User: The target is small ribosomal subunit protein bS6m from Jaculus jaculus: MPRYELALLLKAMQRPETVAALKRTVEALLDRGAIVRNLESLGERTLPYKISAHSQKHRRAGYFLVDFYAPTTMVDSILDHLSRDTDVVRPTVVKHPLTQEVKECDGIVPVPLQEKLYSTKRSKK

The starting binder is: GEEEFSFFGFSPETLKKYFEIALEFIKLLGGDFSPDDLDDLFELLKKMIKNHLKFFGDPDDPDDFDWLQNIFYKNAIRYAKAQ

In silico complex, binder last:
Amino acid sequence: MPRYELALLLKAMQRPETVAALKRTVEALLDRGAIVRNLESLGERTLPYKISAHSQKHRRAGYFLVDFYAPTTMVDSILDHLSRDTDVVRPTVVKHPLTQEVKECDGIVPVPLQEKLYSTKRSKK
Amino acid sequence: GEEEFSFFGFSPETLKKYFEIALEFIKLLGGDFSPDDLDDLFELLKKMIKNHLKFFGDPDDPDDFDWLQNIFYKNAIRYAKAQ
Repeated sequence: MPRYELALLLKAMQRPETVAALKRTVEALLDRGAIVRNLESLGERTLPYKISAHSQKHRRAGYFLVDFYAPTTMVDSILDHLSRDTDVVRPTVVKHPLTQEVKECDGIVPVPLQEKLYSTKRSKK
Repeated sequence: GEEEFSFFGFSPETLKKYFEIALEFIKLLGGDFSPDDLDDLFELLKKMIKNHLKFFGDPDDPDDFDWLQNIFYKNAIRYAKAQ
């Protein structure tokens, strides 16, 4: 699965609404078989120009970056879903420049090939 | 005594990454969350783990996440108290 970056612009909202919209976004990724690697909030920012979305013009947006793997065939479905979300000003998906090496470098090692889940162990110290 | 929990065939670092993603939502709420918020975020955490297992591990779907839920709730409450 290739690695992508979603640059997500959410309209300026209160915290609960922002979290709900971001949660919906991540769920949409997961429902399409994505593996989410990282989520980063870059804060609310003034846009360099007003963006029209969902019959409104937006001067400010919350910026979020989502780093994920997904099937190439699902990217259009992800963007289509996000474009219908009225809280989303603009979704942009870009293929990550180092997609192949990340799978092999760290964190996700072929160890899961032997074990699906580990037993619970007690920690005593 | 303390509880020791398995990590779904993950390295501890990998499971920590999924926890950090789910906890980012708690941070975005600023510690102002309902029990329903926690339940929703835990369901999101489970989905992230299940997708990981489907791609990198055995596709068998684990049924028992009770110990993971307990750890997640404790971490969310700890963050809220630090606010």

Advisor: Every structure and binding outcome discussed here is computed rather than measured.

User: Does Phe8Met/Met48Phe make this a weaker predicted binder?

Advisor: Yes, far weaker, and the variant has no reliable modelled placement. In the starting binder, Phe8 makes no lasting contact, while Met48 in the second helix rests on target Leu30. A rigid ring may fit there less well than flexible methionine, though the two substitutions cannot be separated. The starting binder remains the parent sequence.

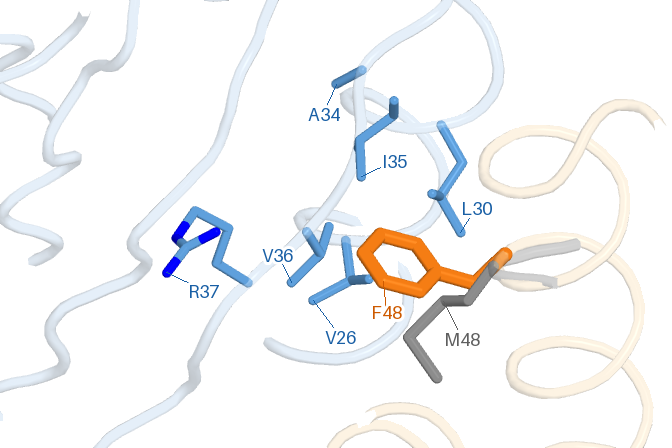
Met48Phe near target Val26, Leu30 and Ile35, with the old side chain gray, the new one orange and target residues blue. Dashes in these pictures mark polar contacts in a single prediction; the text counts only contacts that most of the models share.

User: Is the binder improved by Lys27Arg/Asn51His?

Advisor: It appears not; predicted binding worsens. Binder Asn51 lies against target Leu30 and hydrogen bonds to the backbone of Leu30 and Ala34. Histidine keeps the packing but loses both bonds as the binder shifts, which may explain the decline. Binder position 27 has no stable contact either way.

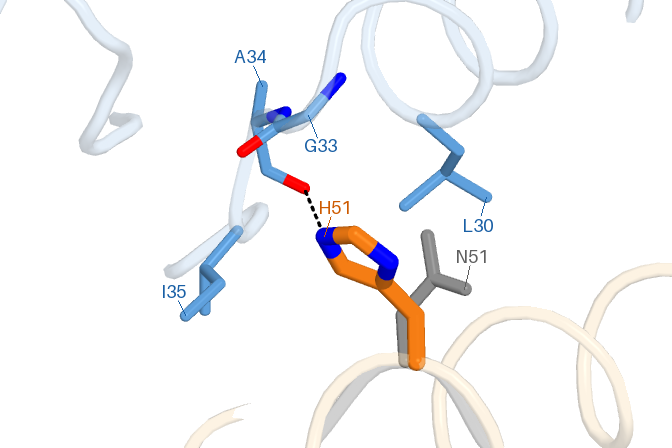
Asn51His beside target Leu30, Gly33, Ala34 and Ile35.

User: Which direction does the predicted affinity move with Tyr18Trp/Asn51Tyr?

Advisor: Sharply downward, with no dependable arrangement for the complex. Binder Tyr18 only grazes target Ile35 and Val36, whereas binder Asn51 reaches the target backbone with its compact amide. Tyrosine probably cannot reproduce those bonds, though the bulkier tryptophan could also interfere.

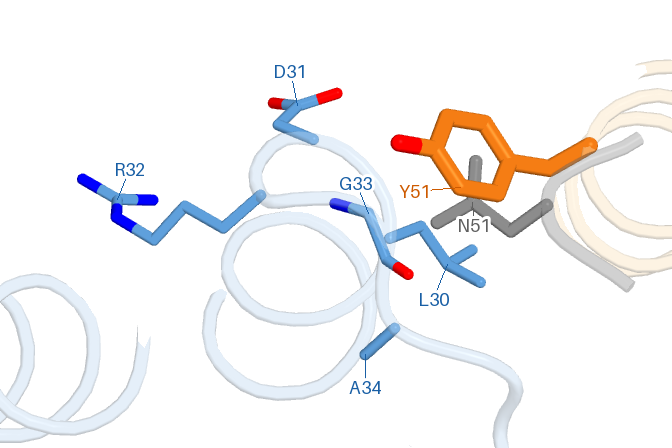
Asn51Tyr beside the target stretch from Leu30 to Ala34.

User: Would the Glu4Ser/Leu28Glu variant outcompete the parent sequence?

Advisor: No, it is predicted to lose. Leu28, in the binder's first helix, leans on target Phe64. Glutamate keeps that contact and adds a hydrogen bond to target Ser41, but placing a charge against a nonpolar ring may cost more than the bond returns. Binder position 4 also loses a faint contact with target Ser123.

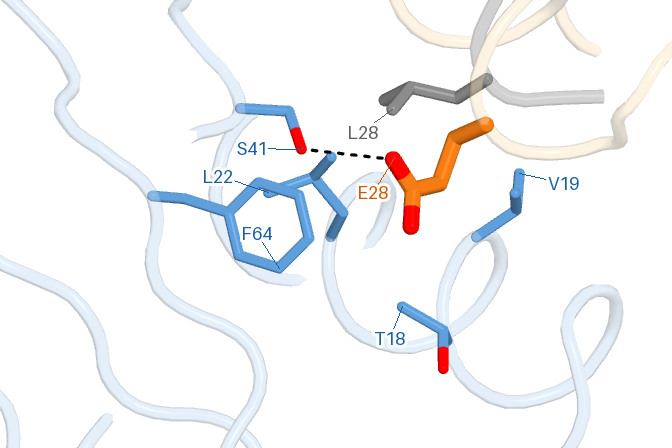
Leu28Glu among target Val19, Leu22, Ser41 and Phe64.

User: Say what Phe8Trp/Glu24Asp does to the interaction.

Advisor: Nothing notable; the modelled interaction holds. Binder position 8 has no persistent contact with either ring. Binder Glu24 packs against target Leu39, which the shorter aspartate only brushes, so that packing seems dispensable. The parent sequence is unchanged.

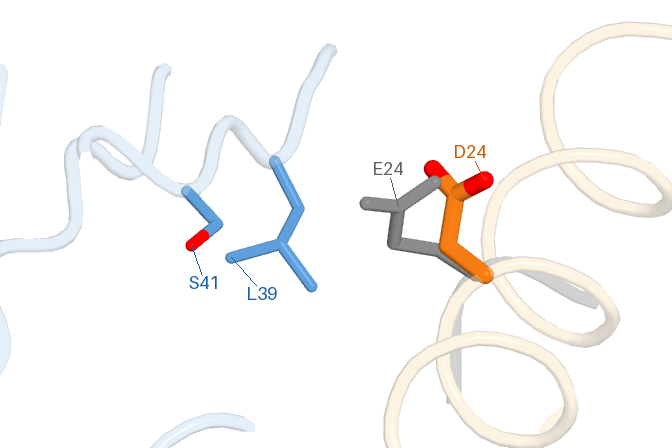
Glu24Asp near target Leu39 and Ser41.

User: Does Lys47Arg/Phe55Ile weaken predicted binding?

Advisor: No, it strengthens it, and this becomes the parent sequence. Binder Arg47 keeps lysine's salt bridge to target Asp31 and its contact with Leu30, and also reaches Glu27. Its broad, positive tip plausibly suits this acidic face of the target helix. Binder Ile55 stays on target Ile35 and trades Met1 for Gly33.

As the binder resettles, its Phe25 gains target Val26 and its Asn51 loses the bond to the target's Leu30 backbone. Neither substitution can take sole credit.

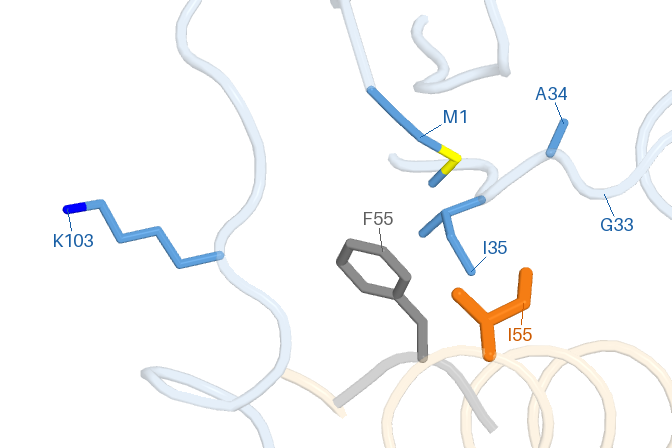
Phe55Ile near target Met1, Gly33 and Ile35.

User: Does Ile21His/Glu24Asp improve the binder?

Advisor: It appears not; predicted binding falls steeply, and no convincing complex emerges. Binder Ile21 sits on Val36 and Asn38 of a target strand, and binder Glu24 on target Leu39. Glu24Asp is tolerated in an earlier step, so suspicion falls on exchanging nonpolar isoleucine for a polar ring.

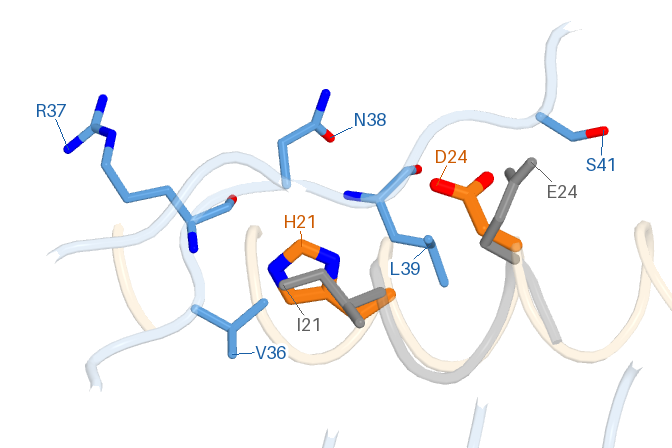
Ile21His/Glu24Asp along target Val36 to Leu39 and Ser41.

User: Which way does Glu4Arg/Arg47Asp move the predicted affinity?

Advisor: Far downward, leaving the binder's placement uncertain. Binder Glu4 has no regular partner here, but Arg47 pairs with target Asp31 and lies against Glu27 and Leu30. Aspartate would remove the salt bridge and set a negative charge beside those acids, making it the likelier cause.

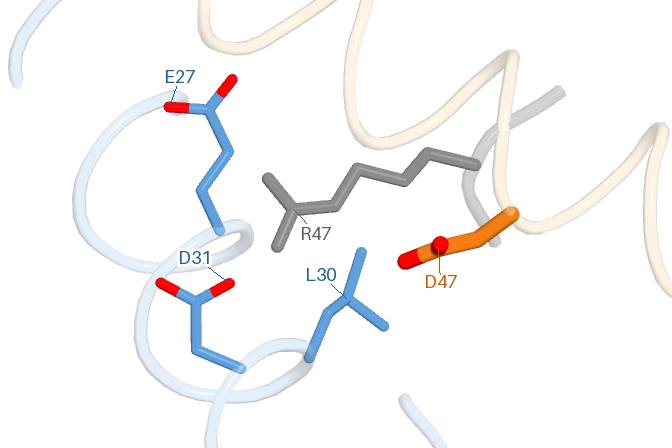
Arg47Asp beside target Glu27, Leu30 and Asp31.

User: Would Lys17Arg/Phe25Leu outcompete the parent sequence?

Advisor: Yes, the predictions suggest it would, and both substitutions carry forward. Binder Phe25 spans target Val19, Leu22, Lys23, Val26 and Leu39, while leucine keeps only Leu22 and Leu39. However, the binder shifts: its Leu41 meets target Val19, its Leu44 meets target Lys23, and its Leu28 makes a backbone hydrogen bond to target Arg15. The smaller side chain may let both helices settle more snugly.

Binder Arg17 also adds packing against target Arg37, although their like charges remain close, so either substitution could contribute.

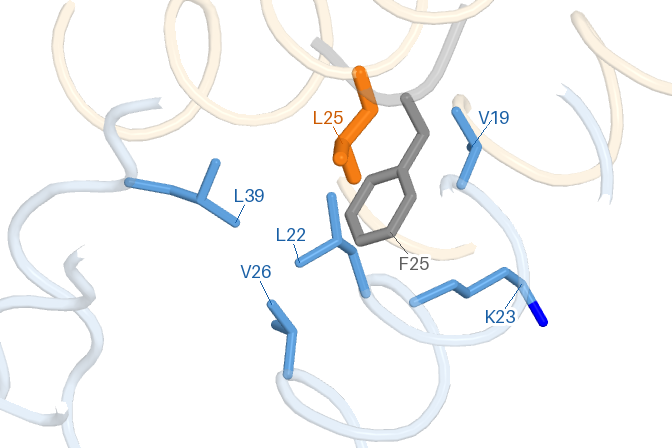
Phe25Leu among target Val19, Leu22, Lys23, Val26 and Leu39.

User: What does Glu2Gln/Glu3Tyr do to the interaction?

Advisor: Little; predicted binding holds, and the parent sequence stays. Binder position 2 remains free of lasting contacts. Position 3 loses a backbone hydrogen bond to target Tyr118, while binder Arg17 gains a bond to the backbone of target Arg37. These may offset each other, or the binder's tip may matter little.

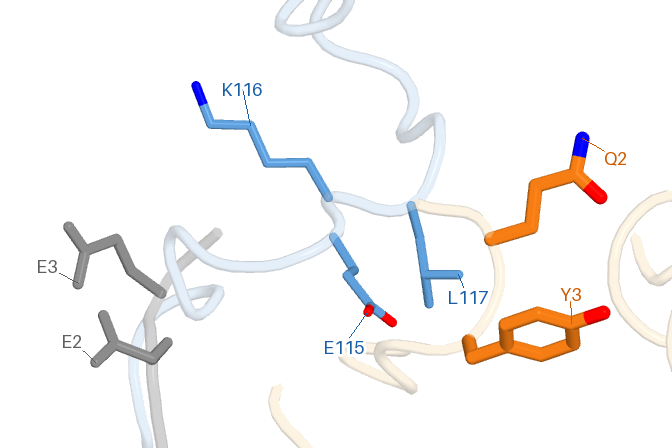
Glu2Gln/Glu3Tyr with target Glu115, Lys116 and Leu117.

User: Does Glu2Ala/Glu13Lys make this a weaker binder?

Advisor: No, predicted binding is about the same. Neither binder glutamate has a stable partner, nor does the new alanine. Binder Lys13 only skims target Asp106, apparently too loosely for the opposite charges to help. Neither substitution is kept.

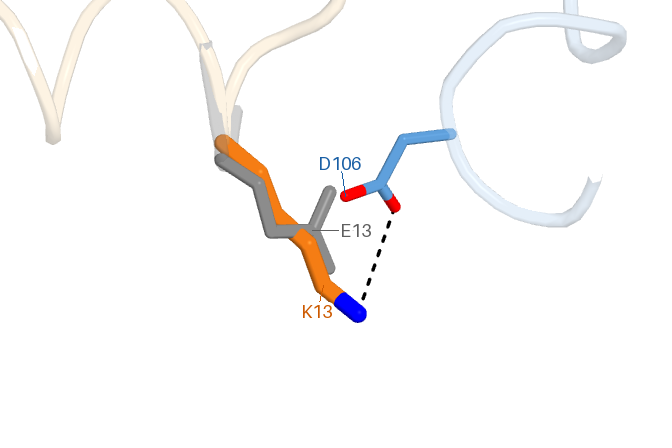
Glu13Lys near target Asp106.

User: Is the binder improved by Phe8Tyr/Glu24Pro?

Advisor: It appears not; predicted binding is much worse. Binder Tyr8 picks up a glancing contact with target Arg122, while Pro24 loses glutamate's light touch on target Leu39 and Ser41. Binder Leu41 also leaves target Val19. Proline lacks the backbone hydrogen a helix needs, so distortion of the binder's first helix is a plausible cause.

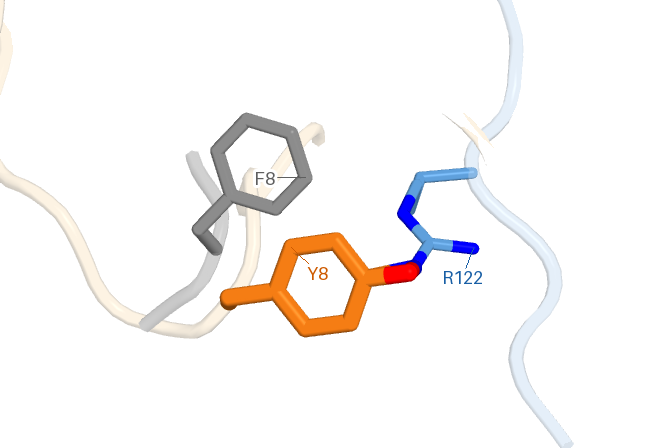
Phe8Tyr near target Arg122.

User: Where does the predicted affinity go with Arg47Lys/Met48Asn?

Advisor: Downward. Binder Lys47 preserves the salt bridges that arginine now makes to target Glu27 and Asp31. Binder Met48 covers target Val26 and Leu30; asparagine gives up Val26 and instead meets Val36, bonding to its backbone.

The shifted binder gains contacts with target Lys23, Ile35 and Arg37, but its Leu28, Leu29 and Leu41 lose theirs with target Arg15, Pro16 and Val19, respectively. A polar residue on this hydrophobic patch seems the likelier problem.

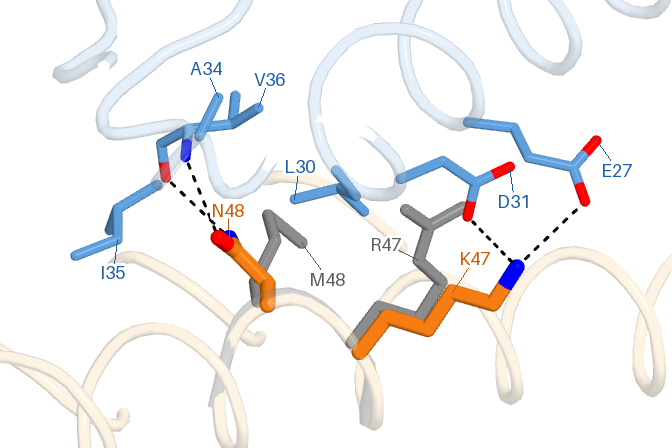
Arg47Lys/Met48Asn near target Glu27, Leu30, Asp31 and Val36.

User: Would Lys27Arg/Pro62Ala outcompete the parent sequence?

Advisor: No, it is expected to lose. Binder position 27 only grazes target Arg15 with either side chain, and loop position 62 has no steady contact. Binder Leu25 and Leu28 even gain packing, on target Val19 and Ser41, so the contacts do not explain the loss. Lys27Arg also features in the weaker Asn51His variant, so histidine may not be solely responsible there.

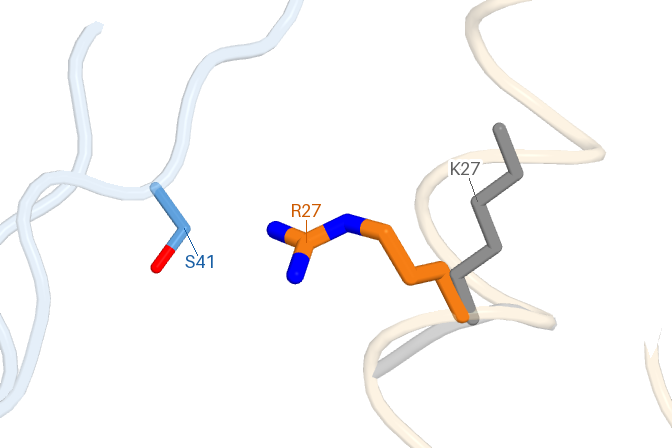
Lys27Arg with target Ser41.

User: Say what Tyr18His/Glu24Thr does to the interaction.

Advisor: It tightens the predicted interaction, giving a new parent sequence. Binder His18 brushes target Ile35 and Val36 as tyrosine does, and Thr24 keeps only a faint contact with target Leu39. The gains lie elsewhere: binder Ile21 reaches target Leu39, Leu25 reaches target Val19, and Arg47 returns to target Leu30. The pair may allow better seating, but the individual roles are unclear.

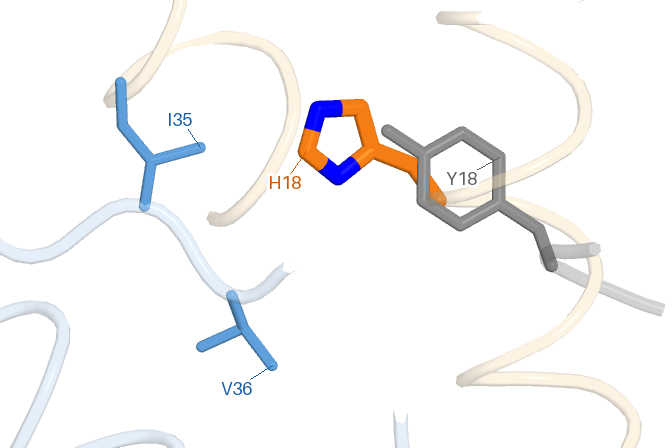
Tyr18His near target Ile35 and Val36.

User: Does Lys54Arg/Ile55Tyr weaken the binder?

Advisor: No, predicted binding is essentially unchanged. Binder position 54 has no lasting contact either way. Tyr55 keeps isoleucine's contacts with target Gly33 and Ile35, adds Met1 and bonds to the Gly33 backbone. Meanwhile binder Arg47 loses its packing on target Glu27, and binder Phe56 leaves target Ile35, perhaps cancelling the gain. The parent sequence stays.

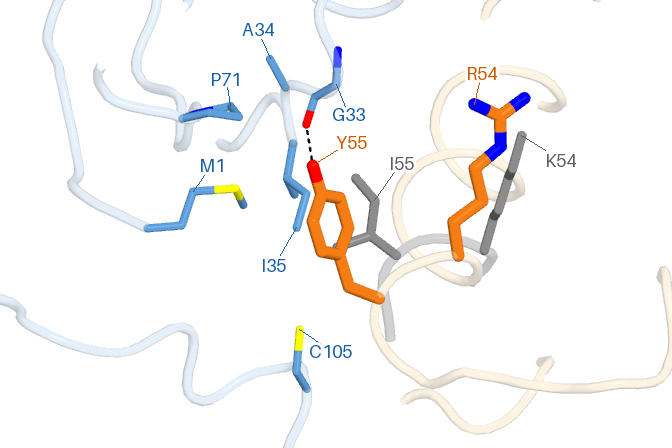
Lys54Arg/Ile55Tyr near target Met1, Gly33 and Ile35.

User: Which design comes out best, and what does this target want?

Advisor: The best carries Lys17Arg/Tyr18His/Glu24Thr/Phe25Leu/Lys47Arg/Phe55Ile. It is predicted to bind far better than the starting binder, with a confidently modelled interface: GEEEFSFFGFSPETLKRHFEIALTLIKLLGGDFSPDDLDDLFELLKRMIKNHLKIFGDPDDPDDFDWLQNIFYKNAIRYAKAQ

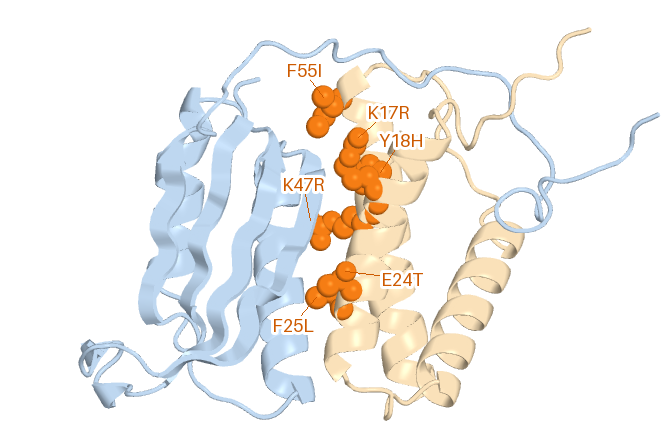
The final complex, with the target pale blue, the binder pale orange and side chains that differ from the start as orange spheres.

The predictions favor an aliphatic face on the binder's first helix: Ile21 on target Val36, Asn38 and Leu39, Leu25 on target Val19, Leu22 and Leu39, and Leu28 on target Phe64. Binder Leu29, Leu41 and Leu44 extend that cover over target Val19, Lys23 and Val26.

On the binder's second helix, they favor a positive charge at 47 facing target Glu27 and Asp31, flexible, nonpolar methionine at 48 over target Val26 and Leu30, and asparagine at 51 bonding to the target's Ala34 backbone. Binder position 55 accepts isoleucine or tyrosine against target Ile35. Binder residues 9 to 11 also pair with the backbone of target Gly107 and Ile108, though no step tests them.

Since substitutions come in pairs, the warnings are inferences. The predictions disfavor binder variants with histidine at 21, proline at 24, arginine at 27, an acid at 28 or 47, phenylalanine or asparagine at 48, or a ring at 51. They favor designs that keep the hydrophobic face seated, while an added hydrogen bond alone promises no gain.